Client: The target is the sulfur carrier protein ThiS from Betaproteobacteria: MTPPPPEATVHFNDHPLPCPEGLTLAALLEQQGVNPARVATALNARFVPREARAQTPLRAGDVVVTFEAIVGG

The starting antibody Fv, numbered sequentially along each chain, is: VH: EVQLVQSGAEVKKPGSSVKVSCKASGYSFSGSAISWVRQAPGQGLEWMGEILVKYDLIYYAQKFQGRVTITADESTSTAYMELSSLRSEDTAVYYCARRDVFGPSPLYWGQGTLVTVSS VL: NFMLTQPHSVSESPGKTVTISCTRSSGNIENAGVQWYQQRPGSAPTTVIYRNKNRASGVPDRFSGSIDSSSNSASLTISGLKTEDEADYYCQSYDLDVPRAVFGGGTKLTVL

The two are predicted to dock like this:
Amino acid sequence: MTPPPPEATVHFNDHPLPCPEGLTLAALLEQQGVNPARVATALNARFVPREARAQTPLRAGDVVVTFEAIVGG
Amino acid sequence: EVQLVQSGAEVKKPGSSVKVSCKASGYSFSGSAISWVRQAPGQGLEWMGEILVKYDLIYYAQKFQGRVTITADESTSTAYMELSSLRSEDTAVYYCARRDVFGPSPLYWGQGTLVTVSS
Amino acid sequence: NFMLTQPHSVSESPGKTVTISCTRSSGNIENAGVQWYQQRPGSAPTTVIYRNKNRASGVPDRFSGSIDSSSNSASLTISGLKTEDEADYYCQSYDLDVPRAVFGGGTKLTVL
């Protein structure tokens, strides 16, 4: 009996999550209960504007970081 | 208790570079965002950039893009800001400031480092 | 790209209440969040308010932060004003699409 293949994952604020085909940044934020109007996001160390999230596909190994209600510095 | 201790004052000539250090203690360095803010004499606060230490995610104010380099060394819990091609208008007090990346937290400020650029 | 506008100076007598405004030129100020910093002469800034209304540890409850969405502005209110409150006060907010911090020009509070 062989183990199932590893699931494709993305990293969301240090948490590995499934990365099914067609997953977008906007969809990931909705799944995680994030208020999209109150966060900034970076994908692989590059910031993604809020209006571009729905057209930003995610791939296995991607790293997503959110700045929820950014607390300035 | 969170502490940020910065390197000492520096006097520099135009055209040179300066590298200011900011040593953090009292909290996990990897979970920190470290910001750099400067203040010219008699002027307000000016944001230069920030590093999210764990991710090596760095962003700069456009004004400083190409002249500023922000780095962090987890082994020494120290962040650095290097500003190149110095000119007299770069004379300022340079502050580092720390917050938690993911939790709500206030910013904690270092004591400041005076950098004087004179010919 | 946006600006944060603060009055250059405000003054008030001890025991009274002062309000310092911070108006954001574009983008929703409440969603982006507002921080307030106090800077006494010769000292580093310290955080007074973060995330619009949360007081930093050790900050007296006579300091409060608020948002007025209709004017896209934030306010720092200091009641029971004391001479030790005399300082420069800065607001700060973020651009959530191209993250960068923006500071207001600062407000000098004089307690007479």

Where do they meet?

Consultant: The heavy chain covers target N13, D14, F47, V65 and F67, while the light chain reaches target A37 through A40, R50 and I70. All structures and binding effects here are computed, not measured.

Client: What does heavy-chain F102H in CDR-H3 do?

Consultant: Predicted binding is improved. Histidine still rests against target N13 and adds a hydrogen bond to the T66 backbone, which phenylalanine's ring cannot make. That probably explains the gain, and this candidate becomes the current lead.

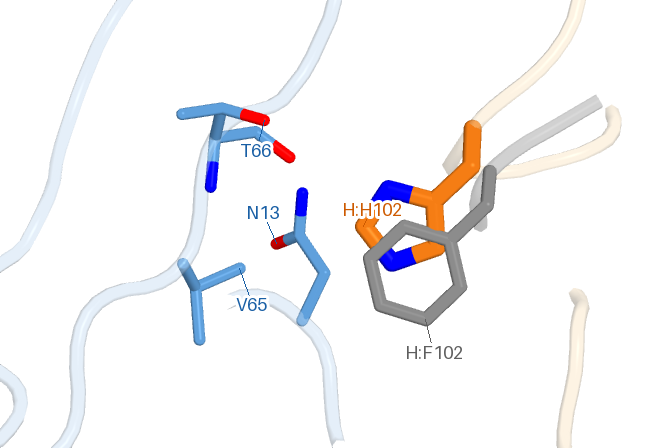
Heavy-chain F102H, with the old side chain gray, the new one orange, and target N13, V65 and T66 blue. Here and below, any dashes link polar atoms that lie close in one sampled model; the discussion ignores those that don't recur across predictions.

Client: And heavy-chain Y55W with light-chain N31D and D97S?

Consultant: Predicted affinity decreases sharply. In the current lead, these positions hydrogen-bond to target D14, R38 and R50, respectively. The candidate has no reliable modelled placement, so blame cannot be apportioned.

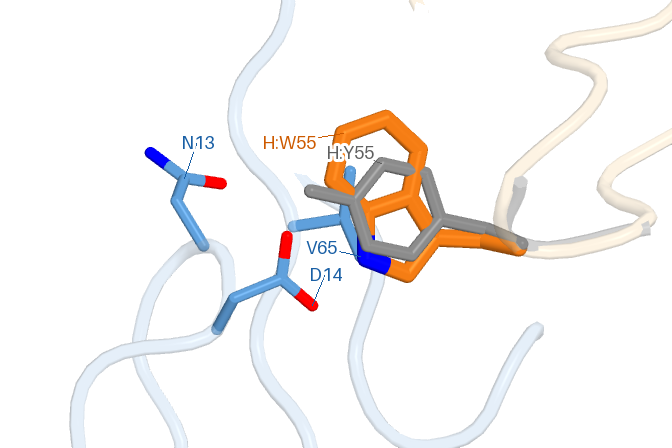
Heavy-chain Y55W overlaid on the earlier pose, with target N13, D14 and V65.

Client: What about heavy-chain L52W and Y55R in CDR-H2?

Consultant: The pair comes out far behind in the prediction. The original leucine touches target F67, and the tyrosine meets D14 and V65. Added bulk and charge may suit this patch poorly, but the new contacts are uncertain.

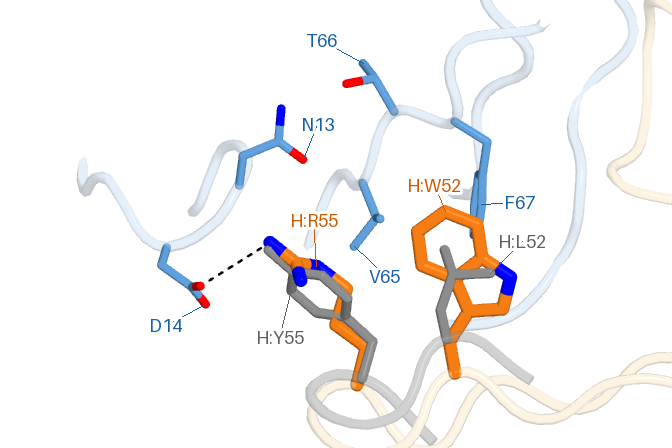
Heavy-chain Y55R and L52W, with target N13, D14, V65, T66 and F67.

Client: How do light-chain Y50F in the framework and R51G in CDR-L2 fare?

Consultant: This candidate is predicted to bind much more tightly. Neither ring holds a steady target contact, and glycine only grazes target A69 and I70, where arginine leaned on I70. However, the pose shifts: heavy-chain R99 replaces L52 against target F67, and heavy-chain H102 gains hydrogen bonds to target N13 and the E68 backbone. The benefit may therefore be indirect. Both mutations carry forward.

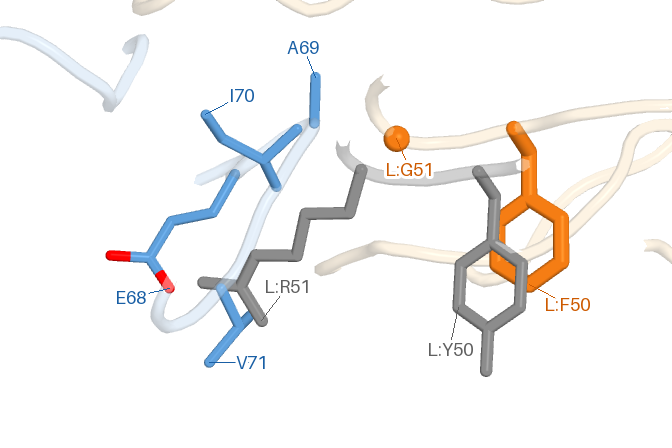
Light-chain R51G and Y50F, with target E68, A69, I70 and V71.

Client: Next, heavy-chain G103M with light-chain G51F and P99L?

Consultant: Predicted binding is greatly reduced. The two glycines skim target F67 through I70, and the proline sits against F47. Larger residues may crowd these spots, though no dependable structure shows it.

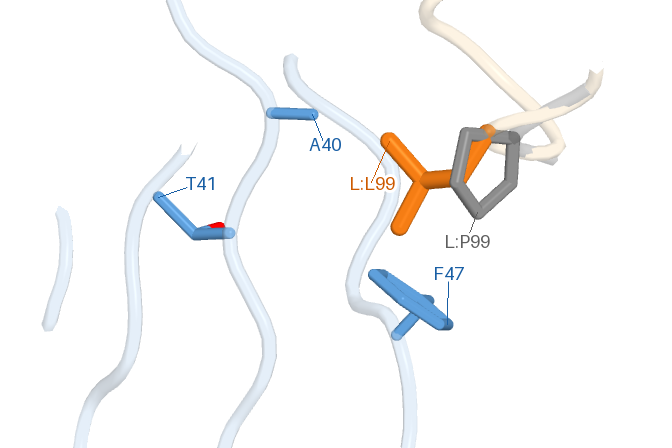
Light-chain P99L overlaid on the earlier pose, with target A40, T41 and F47.

Client: And heavy-chain L107A with light-chain G51R and Y94L?

Consultant: Predicted affinity increases. The pose shifts again, and the CDR-H3 alanine meets target V71, whereas leucine had no stable partner. The restored arginine forms a salt bridge with target E68 and hydrogen-bonds to the G73 backbone. The CDR-L3 leucine contacts target A69 and I70, where tyrosine touched F67 and A69.

Heavy-chain S35 and W47 also reach target V71, although heavy-chain H102 loses its two newer hydrogen bonds. Smaller side chains plausibly let the target's tail settle between the chains. All three mutations enter the current lead, with none individually credited.

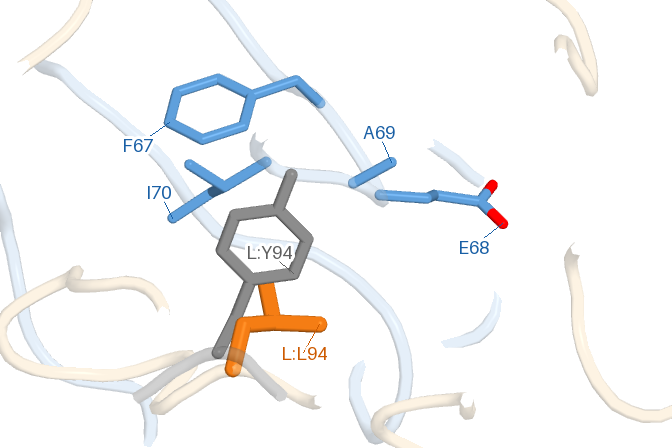
Light-chain Y94L, with target F67, E68, A69 and I70.

Client: What about heavy-chain H102F with light-chain N31D and P99L?

Consultant: It is predicted to bind far more weakly. Phenylalanine gives up the bond to target T66, leucine loses proline's contact with target A40, and aspartate keeps asparagine's neighbours. Either loss could contribute.

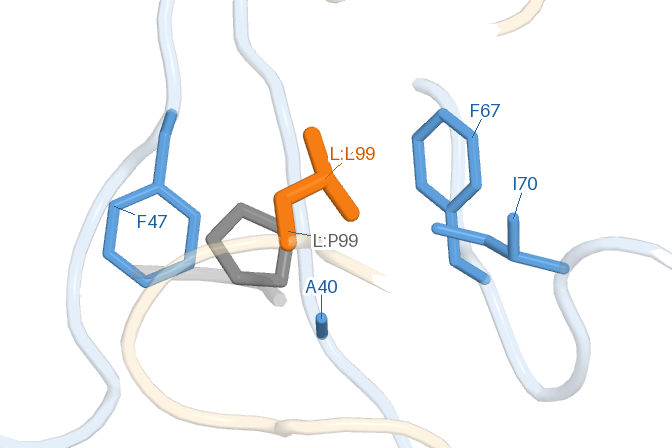
Light-chain P99L, with target A40, F47, F67 and I70.

Client: How about heavy-chain Y55F, R99V and A107Q?

Consultant: Predicted affinity decreases steeply, with no trustworthy pose. The mutations remove a hydroxyl bonded to target D14 and an arginine lying along A69 through G72, and put a larger polar residue where alanine meets V71. Their effects cannot be separated.

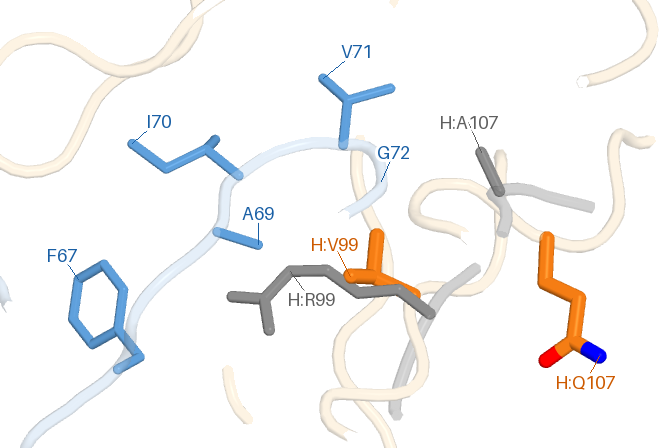
Heavy-chain R99V and A107Q overlaid on the earlier pose, with target F67 and A69 through G72.

Client: And light-chain N31D with L94F?

Consultant: This one comes out behind in the prediction. The CDR-L1 aspartate adds a salt bridge to target R38, but phenylalanine lacks leucine's contact with target I70, which heavy-chain W47 and E50 also lose. Poorer packing seems to outweigh the charge pairing.

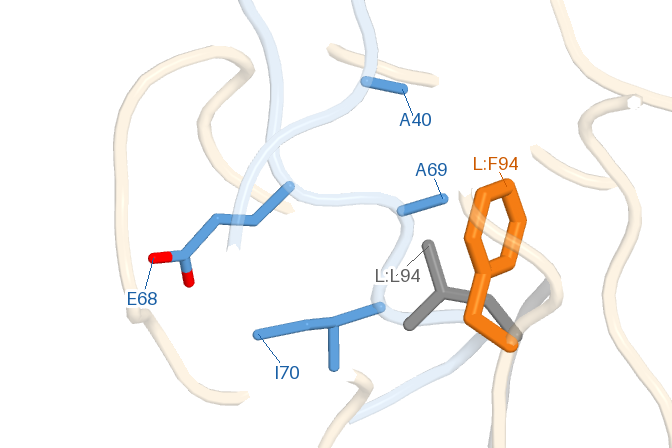
Light-chain L94F, with target A40, E68, A69 and I70.

Client: What does heavy-chain R99M do alone?

Consultant: Predicted binding is severely reduced. Arginine lines the target's tail and hydrogen-bonds to its A69 backbone. Methionine is long but cannot donate that bond, a plausible cause, although its own placement is unresolved.

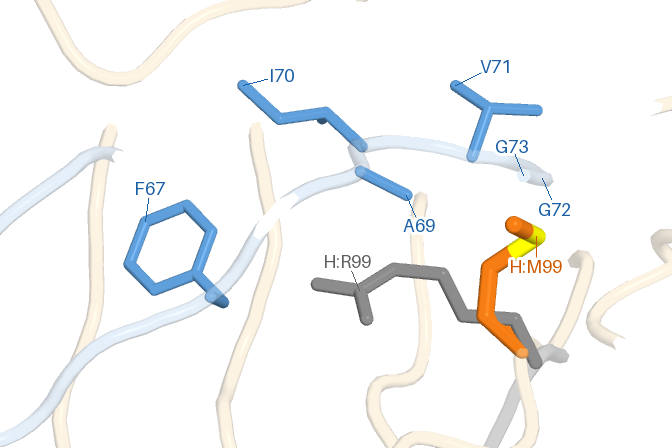
Heavy-chain R99M overlaid on the earlier pose, with target F67 and A69 through G73.

Client: And heavy-chain Y55K?

Consultant: It falls far behind in the prediction. Lysine makes a salt bridge with target D14 but loses tyrosine's packing against N13 and V65. Nearby, heavy-chain L57 leaves target A42, A45 and F47. The ring's broad surface apparently matters more than a complementary charge.

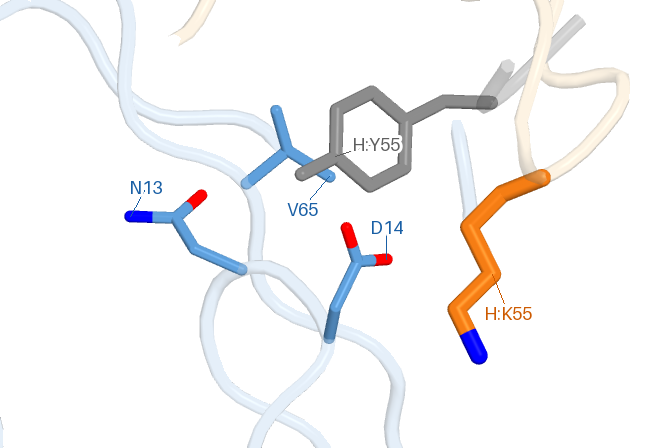
Heavy-chain Y55K, with target N13, D14 and V65.

Client: What about heavy-chain H102F and A107L with light-chain L94F?

Consultant: Predicted affinity decreases greatly. The bond to target T66 disappears, the pose moves, and the other two positions lose their hold on target A69, I70 and V71. This fits the idea that the tail needs room.

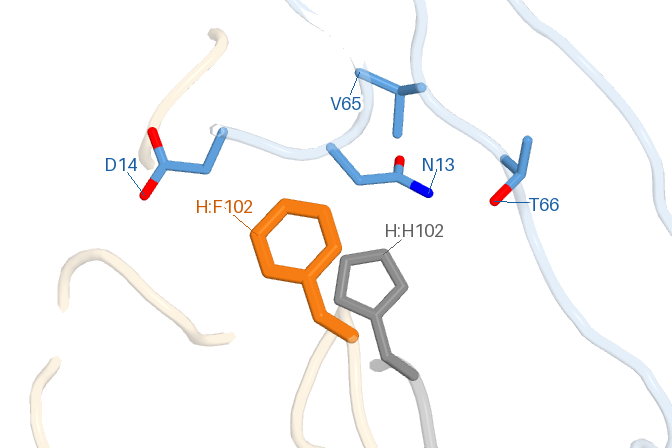
Heavy-chain H102F, with target N13, D14, V65 and T66.

Client: And heavy-chain H102F with light-chain P99V?

Consultant: Much weaker binding is predicted. Again the bond to target T66 goes, while valine retains target F47 and I70 but misses A40 and F67. Proline's compact ring may fit that surface better, though this mutation is not isolated.

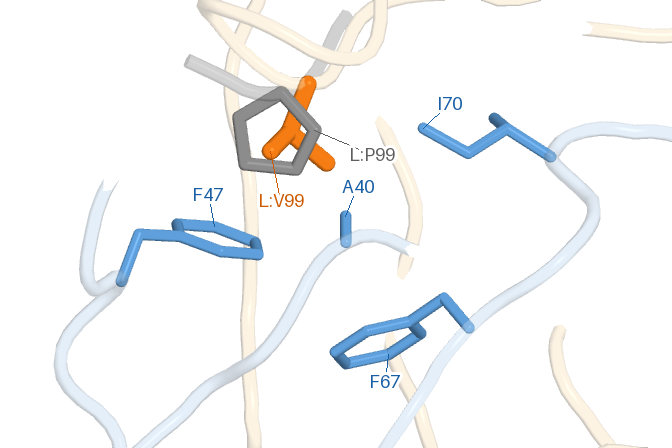
Light-chain P99V, with target A40, F47, F67 and I70.

Client: What happens with heavy-chain V101T in CDR-H3?

Consultant: Predicted binding is essentially unchanged, so the current lead stays. Both similarly shaped residues merely brush target F67. Heavy-chain Y55 loses its hydrogen bond to target D14, suggesting that bond contributes little.

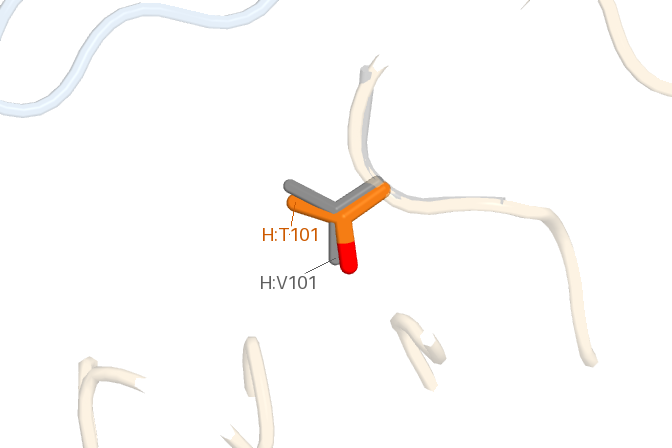
Heavy-chain V101T, with no target residue close enough to draw.

Client: How do heavy-chain S35G, R99S and V101L fare?

Consultant: They come out far behind in the prediction, without a credible pose. The original serine touches target V71, the arginine follows the tail, and the valine hardly reaches F67. Shortening the first two probably strips support from the tail.

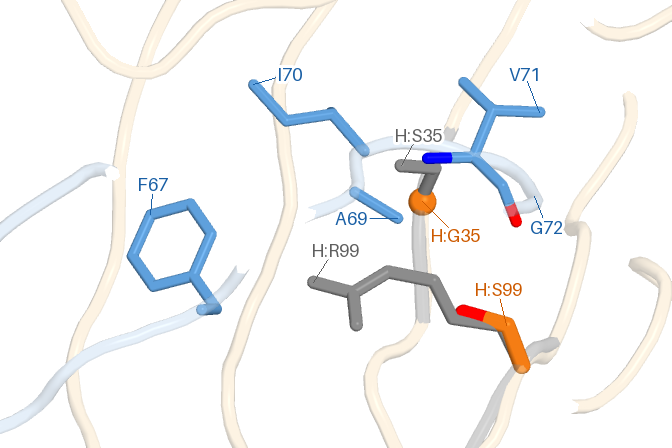
Heavy-chain R99S and S35G overlaid on the earlier pose, with target F67 and A69 through G72.

Client: And light-chain D97Y in CDR-L3?

Consultant: Predicted binding is strongly reduced. Aspartate sits against target P49 and holds R50 through a salt bridge and a backbone hydrogen bond. Neutral tyrosine touches target E51 instead, so losing that anchor is the likely cost.

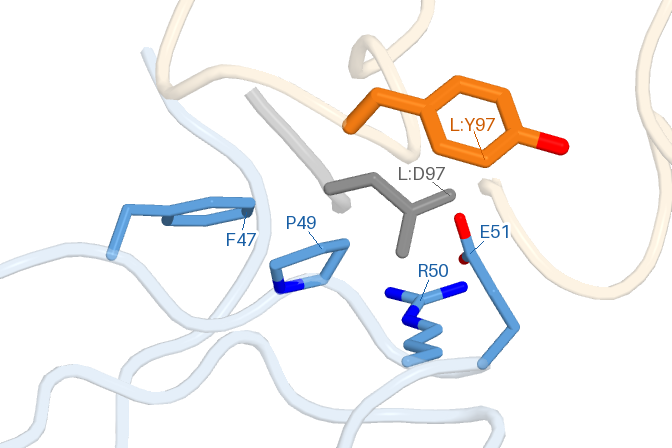
Light-chain D97Y, with target F47, P49, R50 and E51.

Client: Which candidate ranks highest overall?

Consultant: The one carrying heavy-chain F102H and L107A with light-chain Y50F and Y94L, predicted to bind much more tightly than the start: VH: EVQLVQSGAEVKKPGSSVKVSCKASGYSFSGSAISWVRQAPGQGLEWMGEILVKYDLIYYAQKFQGRVTITADESTSTAYMELSSLRSEDTAVYYCARRDVHGPSPAYWGQGTLVTVSS VL: NFMLTQPHSVSESPGKTVTISCTRSSGNIENAGVQWYQQRPGSAPTTVIFRNKNRASGVPDRFSGSIDSSSNSASLTISGLKTEDEADYYCQSLDLDVPRAVFGGGTKLTVL

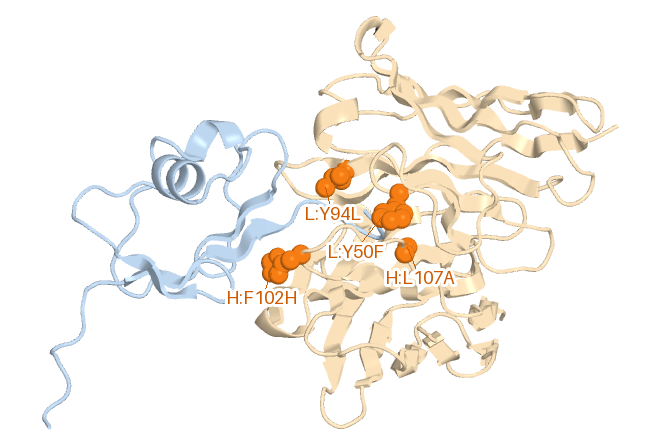
The final complex, with the target pale blue, the binder pale orange, and side chains differing from the start as orange spheres.

Client: So what does this target want?

Consultant: The predictions favor room and hydrophobic contact for target I70 and V71, from small heavy-chain A107 and aliphatic light-chain L94 alongside the framework aromatics. They favor polar partners for the target's backbone, especially heavy-chain R99 at target A69 and heavy-chain H102 at target T66. Aromatic heavy-chain Y55 should cover target N13 and V65, and acidic light-chain D97 should face target R50. Light-chain P99 and F50 are supported only by combined mutations.

Avoid crowding the tail, removing those backbone partners or the acid, and trading close packing for a new salt bridge.